# Reshaping a minibinder for a fungal cupin domain

A lone tyrosine sits in a loop at the edge of this binding site, beside leucine-rich helices and proline-bearing loops. It belongs to the target, a cupin type-2 domain-containing protein from Pholiota conissans.

Target sequence: MAQRSESTLNTDSLPETIEVGNGLTMTFRSSPTLVVLHATGAPGAERFVVPPHWHPNHGEYHRVLKGRLAITRGGVTQVVTPDDGELYTPAGVVHSMEGFEGEELILEERTDPVDPDKETLFRNMFPDGKVEANPLKVMQMFYQHGDSYPALPGGVHFLEKALVYVLGGCLAPALGYRPKFKNLKSG

Starting minibinder, 68 residues: MEKFFSEDRQNKEFLKFMKNLAKEVFERTGSKSAEFFEKLFEEFEKNPSSPTDLWALFFLFLAALFKN

Predicted starting complex, target first:
Amino acid sequence: MAQRSESTLNTDSLPETIEVGNGLTMTFRSSPTLVVLHATGAPGAERFVVPPHWHPNHGEYHRVLKGRLAITRGGVTQVVTPDDGELYTPAGVVHSMEGFEGEELILEERTDPVDPDKETLFRNMFPDGKVEANPLKVMQMFYQHGDSYPALPGGVHFLEKALVYVLGGCLAPALGYRPKFKNLKSG
Amino acid sequence: MEKFFSEDRQNKEFLKFMKNLAKEVFERTGSKSAEFFEKLFEEFEKNPSSPTDLWALFFLFLAALFKN
């Protein structure tokens, strides 16, 4: 049976909470559009880690609701707690985030402006409840998203973009890789 | 100057990325170049390298892959 409205209903039919590691979940919210990351901090659970990266066309707000988070923005690290309120990382600023071993963390993230494809990026990144390990698939996901790039040694953004385009835009599809979920705004 | 920005961690992660990429290309295509570079990247993981050296190594890998 064909489902002609499937692309419109796919995010509505998808679970709002996904596992993104042992003891790590992401919950996708609307009104406002945001993602809630929960790290349980249970024995054996993973801590939340996001490697250095940047977004040319959107900024990000982060708010710690419980626990603490080490956020590095433009090379400066700050340990953030609920008392710090909402933090803003402007577009183009390289940032990374780390939770702490054994500690519960509840973190909200939202984009400025609203990035309609951020949820798709996250859903593609965590197949089977853990981060995608295939670097070609990861580069292809960045290429599809179009607004996420890794920060790499040397800090040369041109090389970082080139790597995503060559590996994600060319090599990955040539080897037969395709994203599981398509961007909502690709039209 | 960005002393809390973990350059060493970035270098290690980039090298790990290169190794995993070489492994995936080898598994997918059987490329002998990819197999060679996977082992080479594994050896470089034992000794930290500068950003310039890492990019040079990566470009050599890409050149070997795209040579016919």
């Amino acid at each position: 049976m064909a489902q002609r409205s499937e692309s419109t209903l796919n995010t509505d039919s998808l679970p709002e909470t996904i596992e993104v590691g042992n003891g790590l979940t992401m919950t996708f919210r609307s009104s406002p559009t945001l993602v809630v990351l929960h790290a349980t901090g249970a024995p054996g659970a993973e801590r939340f880690v996001v490697p250095p990266h940047w977004h040319p066309n959107h900024g990000e707000y982060h708010r710690v609701l419980k626990g603490r988070l080490a956020i590095t923005r433009g090379g400066v690290t700050q340990v953030v707690t609920p008392d710090d309120g909402e933090l803003y990382t402007p577009a183009g600023v390289v940032h990374s985030m780390e939770g702490f071993e054994g500690e519960e963390l509840i973190l909200e993230e939202r984009t400025d402006p609203v990035d309609p494809d951020k949820e798709t990026l996250f859903r593609n990144m965590f197949p089977d409840g853990k981060v995608e390990a295939n670097p070609l698939k990861v580069m292809q996901m960045f290429y599809q998203h179009g607004d996420s790039y890794p920060a790499l040694p040397g800090g040369v953004h041109f090389l970082e973009k080139a790597l995503v385009y060559v590996l994600g835009g060319c090599l990955a599809p040539a080897l037969g890789y395709r994203p599981k979920f398509k961007n909502l705004k690709s039209g | 100057m960005e002393k809390f920005f973990s350059e060493d961690r970035q270098n290690k992660e980039f090298l790990k990325f290169m190794k995993n990429l070489a492994k995936e290309v080898f598994e997918r295509t059987g490329s002998k170049s990819a197999e060679f570079f996977e082992k080479l990247f594994e050896e470089f993981e034992k000794n930290p390298s500068s950003p310039t050296d890492l990019w040079a190594l990566f470009f050599l890998f890409l050149a070997a892959l795209f040579k016919n």

Every structure and binding verdict here came from modeling, and none was measured. In each round, a script made substitutions in the working design, the best so far, and the variant was compared with it.

## Round 1: N11H/L21E

In the binder's first helix, N11 touched the target's P153, while L21 nestled against P135, L136 and L167. The variant was a far poorer predicted binder, with no reliable placement on the target. Putting a charged glutamate against those nonpolar side chains was probably costly, although N11H may have contributed.

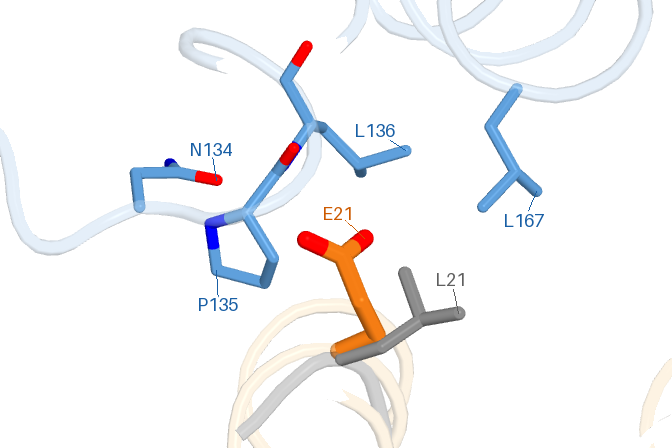
L21E overlaid on the earlier pose near target N134, P135, L136 and L167, with the old side chain gray, the new one orange and target residues blue. These views use one predicted model apiece and draw its polar contacts as dashes; a bond that most other predictions lack is treated as absent in the text.

## Round 2: F4K/F17Y/E24D

Binder F4, in the opening loop, touched target T77. On the first helix, F17 lay against P135, M139, L163 and L167, and E24 both rested on and hydrogen-bonded to N134 and Y177.

These substitutions were expected to reduce affinity. K4 moved to target E98, and Y17 gained a hydrogen bond to the P135 backbone but lost L163. The shorter D24 kept its hydrogen bonds without the packing. The added polar contact apparently did not repay the lost fit.

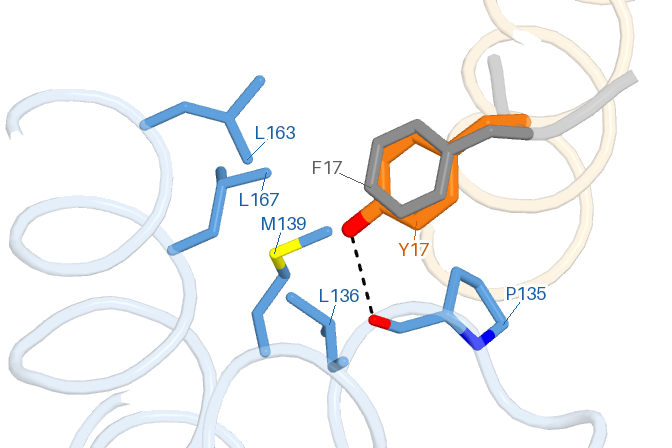
F17Y beside target P135, L136, M139, L163 and L167.

## Round 3: L21R/R28L/P51D

Besides L21 in its nonpolar patch, this round changed binder R28, which leaned on target L175 and Y177 and hydrogen-bonded to the L175 backbone. It also changed P51, a third-helix residue touching target P153.

Predicted affinity fell sharply, and the model could not settle on a complex. A second charged residue at position 21 suggested that the patch dislikes either sign, but the other substitutions could share the blame.

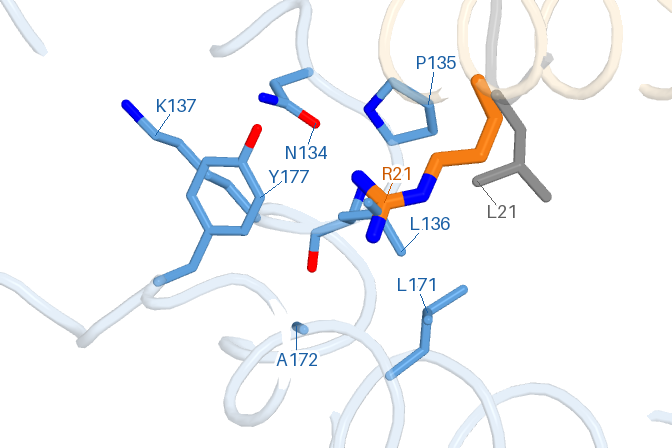
L21R overlaid on the earlier pose near target P135, L136, L171 and Y177.

## Round 4: R9K/E24K/L54K

Binder R9 formed a salt bridge with target E98, close to the like-charged R47. E24 bridged N134 and Y177, and L54 touched P153 from the third helix.

The result was a much poorer predicted binder with no dependable pose. Lysine cannot accept hydrogen bonds as glutamate does, and L54K put a charge beside a proline ring. Either could have unsettled the interface.

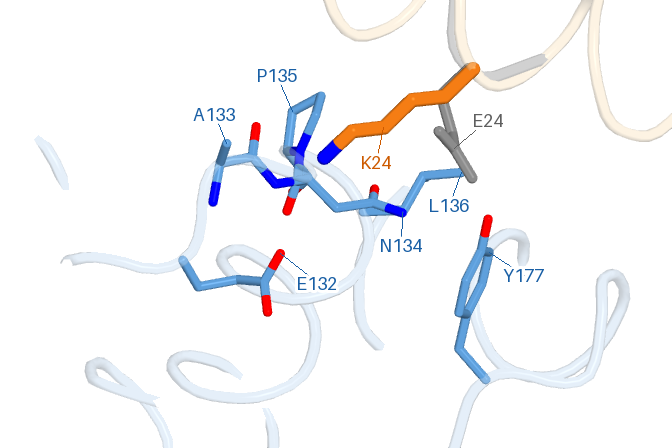
E24K overlaid on the earlier pose near target N134, P135, L136 and Y177.

## Round 5: E2H/Q10F

Binder E2 had no steady partner, whereas Q10 touched target P52 and hydrogen-bonded to the A151 backbone. The pair was expected to reduce affinity.

H2 stayed clear of the target. F10 retained P52 but could not form the hydrogen bond, and binder N11 and L54 both lost P153, while L21 lost P135. The bulky ring may have nudged the binder out of position.

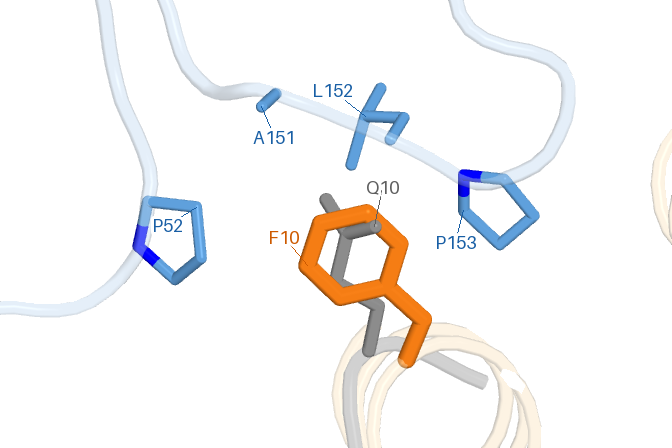
Q10F beside target P52, A151, L152 and P153.

## Round 6: L21T/E24R/F66Y

Binder L21 and E24 together covered the target stretch from N134 to L136, while F66, near the binder's end, made no lasting contact. Replacing all three gave a far poorer predicted binder whose position was uncertain.

Threonine is smaller and more polar than leucine, and arginine again reversed the charge at position 24. Both were plausible causes that this round could not separate.

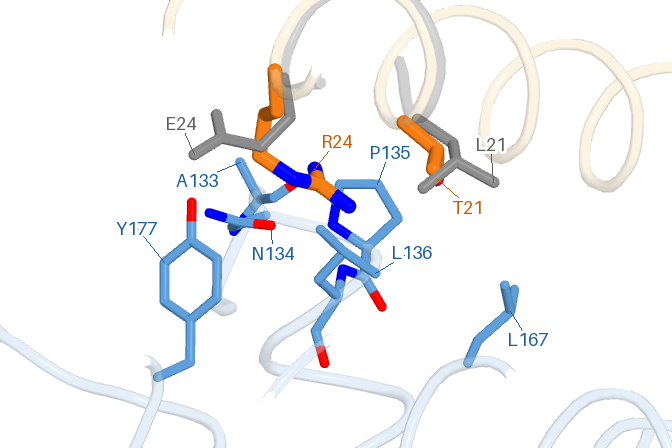
E24R and L21T overlaid on the earlier pose near target N134, P135, L136, L167 and Y177.

## Round 7: L15I/E38A

Neither L15 in the binder's first helix nor E38 in its second consistently touched the target. The variant was a poorer predicted binder.

The new side chains also made no steady contact. Elsewhere, binder F5 gained a backbone hydrogen bond to target E98, and R28 stopped resting on L175. These shifts offered no clear explanation, though branched isoleucine is less comfortable in a helix than leucine.

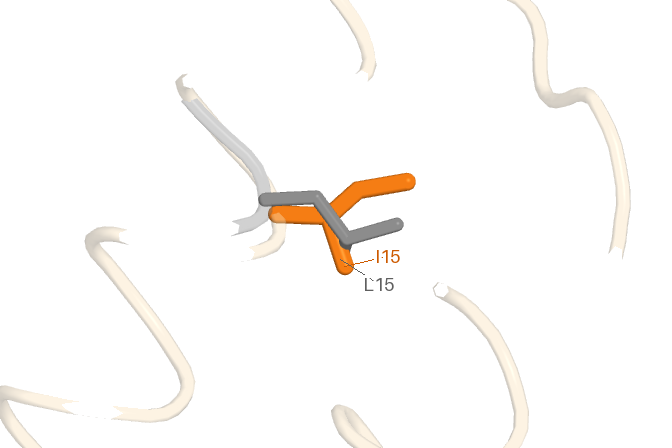
L15I, with no target residue close enough to draw.

## Round 8: F4Q/E24S

This round revisited binder F4, beside target T77, and E24, the partner of N134 and Y177. Predicted affinity was essentially unchanged, so the working design stayed.

Q4 only grazed A70, T72, T77 and E98. S24 kept a hydrogen bond to N134 but lost Y177. Position 24 therefore seemed not to require a negative charge, since a small polar group could serve in this combination.

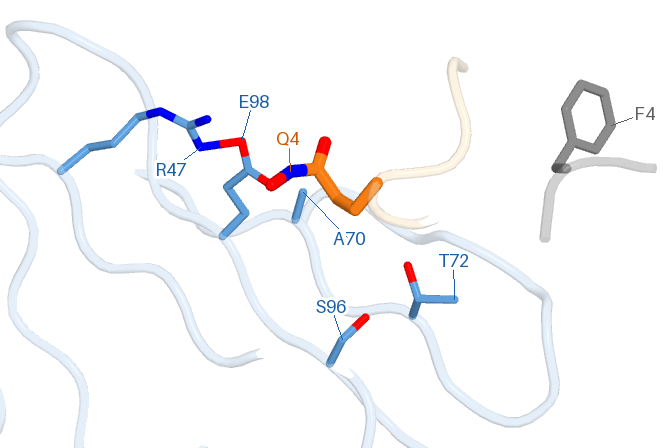
F4Q near target R47, A70, T72, S96 and E98, with the old binder overlaid on the new pose.

## Round 9: F5S/N20F

Binder F5 touched target P52 from the opening loop, and N20 touched P135 from the first helix. These substitutions were expected to reduce affinity greatly.

S5 lost steady contact. F20 still reached P135, but its neighbor L21 no longer did, and R28 lost its packing against L175 while gaining a hydrogen bond to Y177. The loss could have come from removing one ring or from crowding the helix with another.

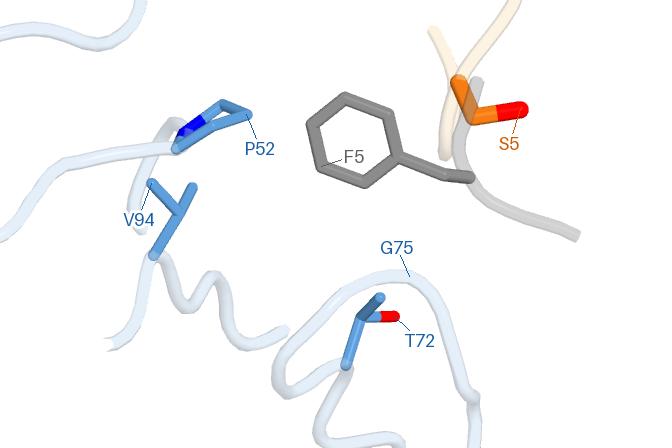
F5S near target P52, T72, G75 and V94.

## Round 10: F4H/E24P

Binder F4 gave up its place by target T77 to histidine, and E24, facing N134 and Y177, became proline. This made a poorer predicted binder.

H4 just brushed E98, and P24 only skimmed N134 and Y177. Unlike aspartate or serine, proline offers no side-chain hydrogen bond, and it strains a helix, making it the likelier cause.

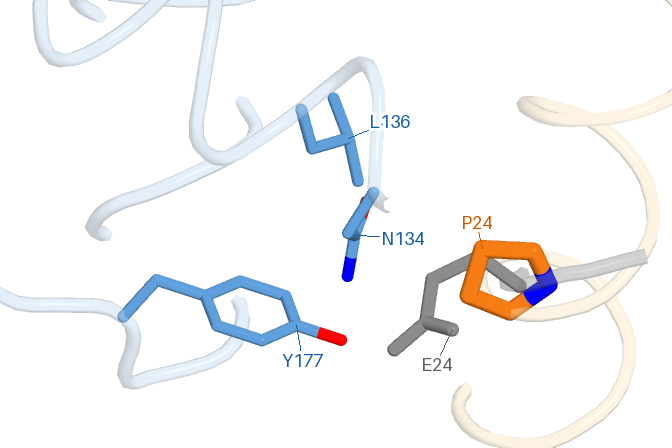
E24P beside target N134, L136 and Y177.

## Round 11: F4Q/F5M/F14I

Binder F4 and F5 touched target T77 and P52, respectively, while F14 spanned L152, P153 and L163 from the first helix. The modeled affinity dropped steeply, and no convincing complex emerged.

F4Q had been tolerated in round 8, which pointed toward the other substitutions. Isoleucine at position 14 is still nonpolar but lacks phenylalanine's reach and flat face.

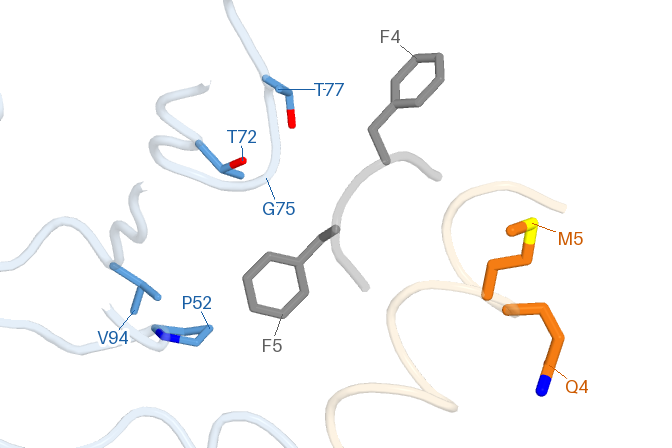
F5M and F4Q overlaid on the earlier pose near target P52, T72, T77 and V94.

## Round 12: F4Q/F5D

The same loop phenylalanines, against target T77 and P52, now became polar. The variant was neither a better nor a poorer predicted binder, and it was not kept.

Both new residues lost steady contact, and binder R9 no longer sat close to the like-charged target R47. The loop rings appeared dispensable, which shifted suspicion toward N20F in round 9 and F14I in round 11.

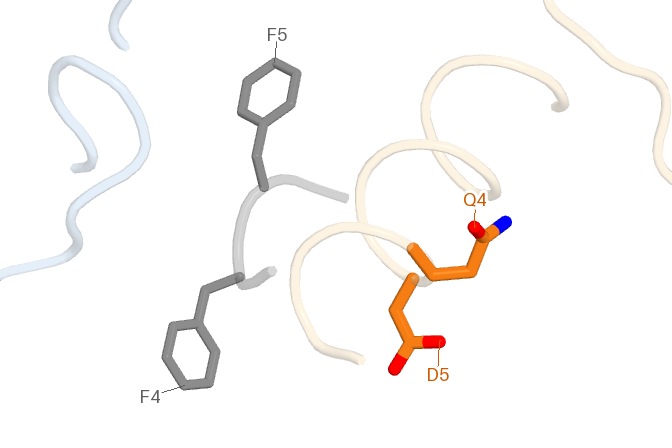
F5D and F4Q, with the old binder overlaid on the new pose and no target residue close enough to draw.

## Round 13: F4T/F5L/F14I

Again the binder exchanged its loop rings by target T77 and P52, along with F14 over L152, P153 and L163. A large reduction in affinity was predicted, and the binding arrangement was unresolved.

Both variants carrying F14I had now fared badly, whereas changing only the loop pair had made little difference. That strongly suggested a need for the ring at position 14, although F14I was never tested alone.

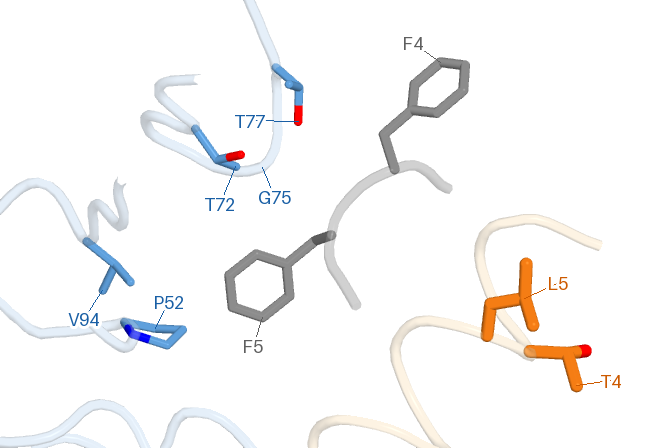
F5L and F4T overlaid on the earlier pose near target P52, T72, T77 and V94.

## Round 14: K12R/F58L

Binder K12 had no regular target partner, and F58, on the third helix, rested against target L163. The variant was a better predicted binder and became the working design.

R12 remained out of contact. L58 kept L163, while binder F14 and F17 both let go of it. A smaller nonpolar side chain may have eased crowding among those rings, but the contacts did not establish this or exclude a role for K12R.

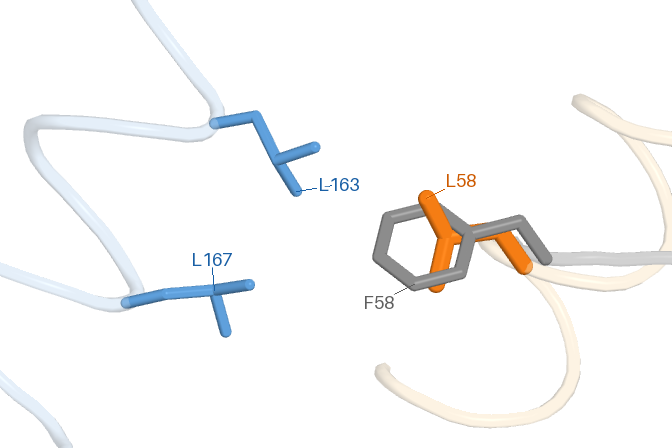
F58L beside target L163 and L167.

## Round 15: K3L/E7P/R28K

In the new working design, binder K3 in the opening loop and E7 near the start of the first helix had no steady contacts, and R28 leaned only on target Y177. These substitutions were expected to enhance affinity, and all three were carried forward.

L3 settled against target T77 and E98. F4 left its spot by A70, T77 and E98 for R47 and V49, adding a backbone hydrogen bond to E98. K28 reached both L175 and Y177. P7 touched nothing steadily, though proline can suit a helix's first turn. Better seating of the loop was a plausible reason, but no substitution could take sole credit.

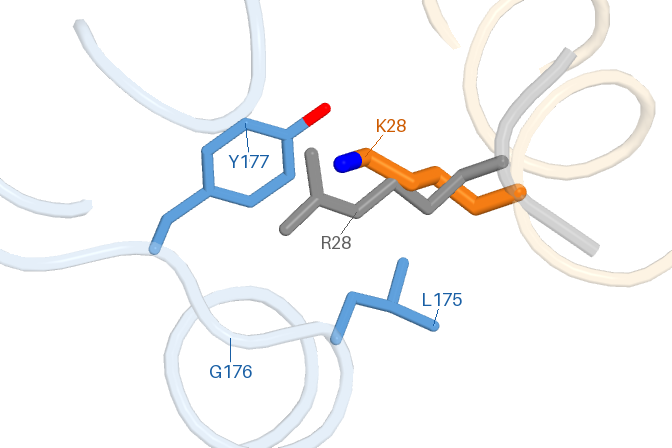
R28K beside target L175, G176 and Y177.

## Round 16: E35K/F36Y/T52A

Binder E35 and F36 in the second helix and T52 in the third all lacked stable target contacts. Predicted affinity stayed about level, and the working design was retained.

The replacements also stayed off the target. Small shifts elsewhere, including binder L3 losing T77 and P51 gaining G154, apparently mattered little overall.

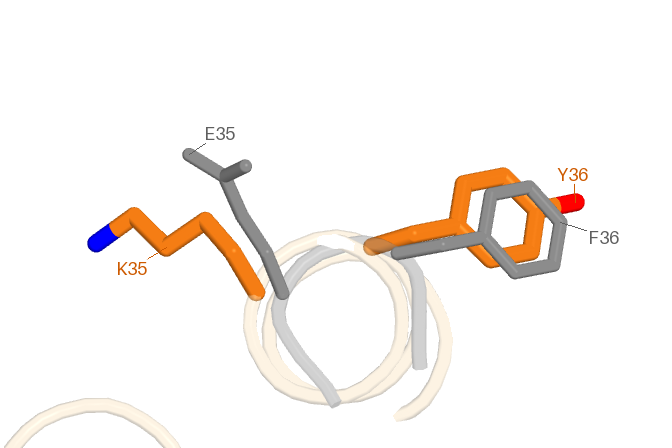
E35K and F36Y, with no target residue close enough to draw.

## What the predictions favor

The best design came from round 15 and carried K3L/E7P/K12R/R28K/F58L. It was a better predicted binder than the starting design, with a confidently modeled interface.

Final sequence: MELFFSPDRQNREFLKFMKNLAKEVFEKTGSKSAEFFEKLFEEFEKNPSSPTDLWALLFLFLAALFKN

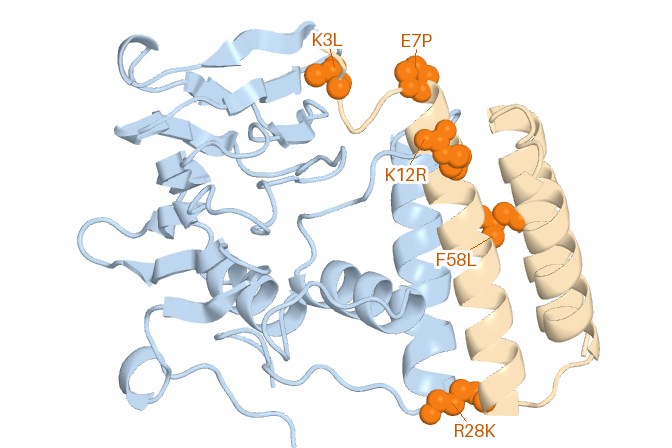
The whole final complex, with the target pale blue, the binder pale orange and side chains that differ from the start shown as orange spheres.

The predictions favor a nonpolar center, though the evidence comes from combined substitutions. Binder F14 covers target L152 and P153, F17 meets P135, M139 and L167, and L21 fits against P135, L136 and L167. From the third helix, L58 meets L163, and W55, which was never varied, lies along L152, G154, G155 and L159 while hydrogen-bonding to the P153 backbone.

At the edge, they favor a hydrogen-bonding partner for target N134 at binder position 24, either glutamate or serine, and a long side chain such as K28 along L175 and Y177. The opening loop is more forgiving, with the best design placing L3 by T77 and E98, F4 by R47 and V49, and F5 along V49 through P52.

The changes to avoid are those seen in poorer predicted binders: charged or polar residues at binder position 21, positive charge or proline at 24, isoleucine at 14, and added rings at 10 or 20.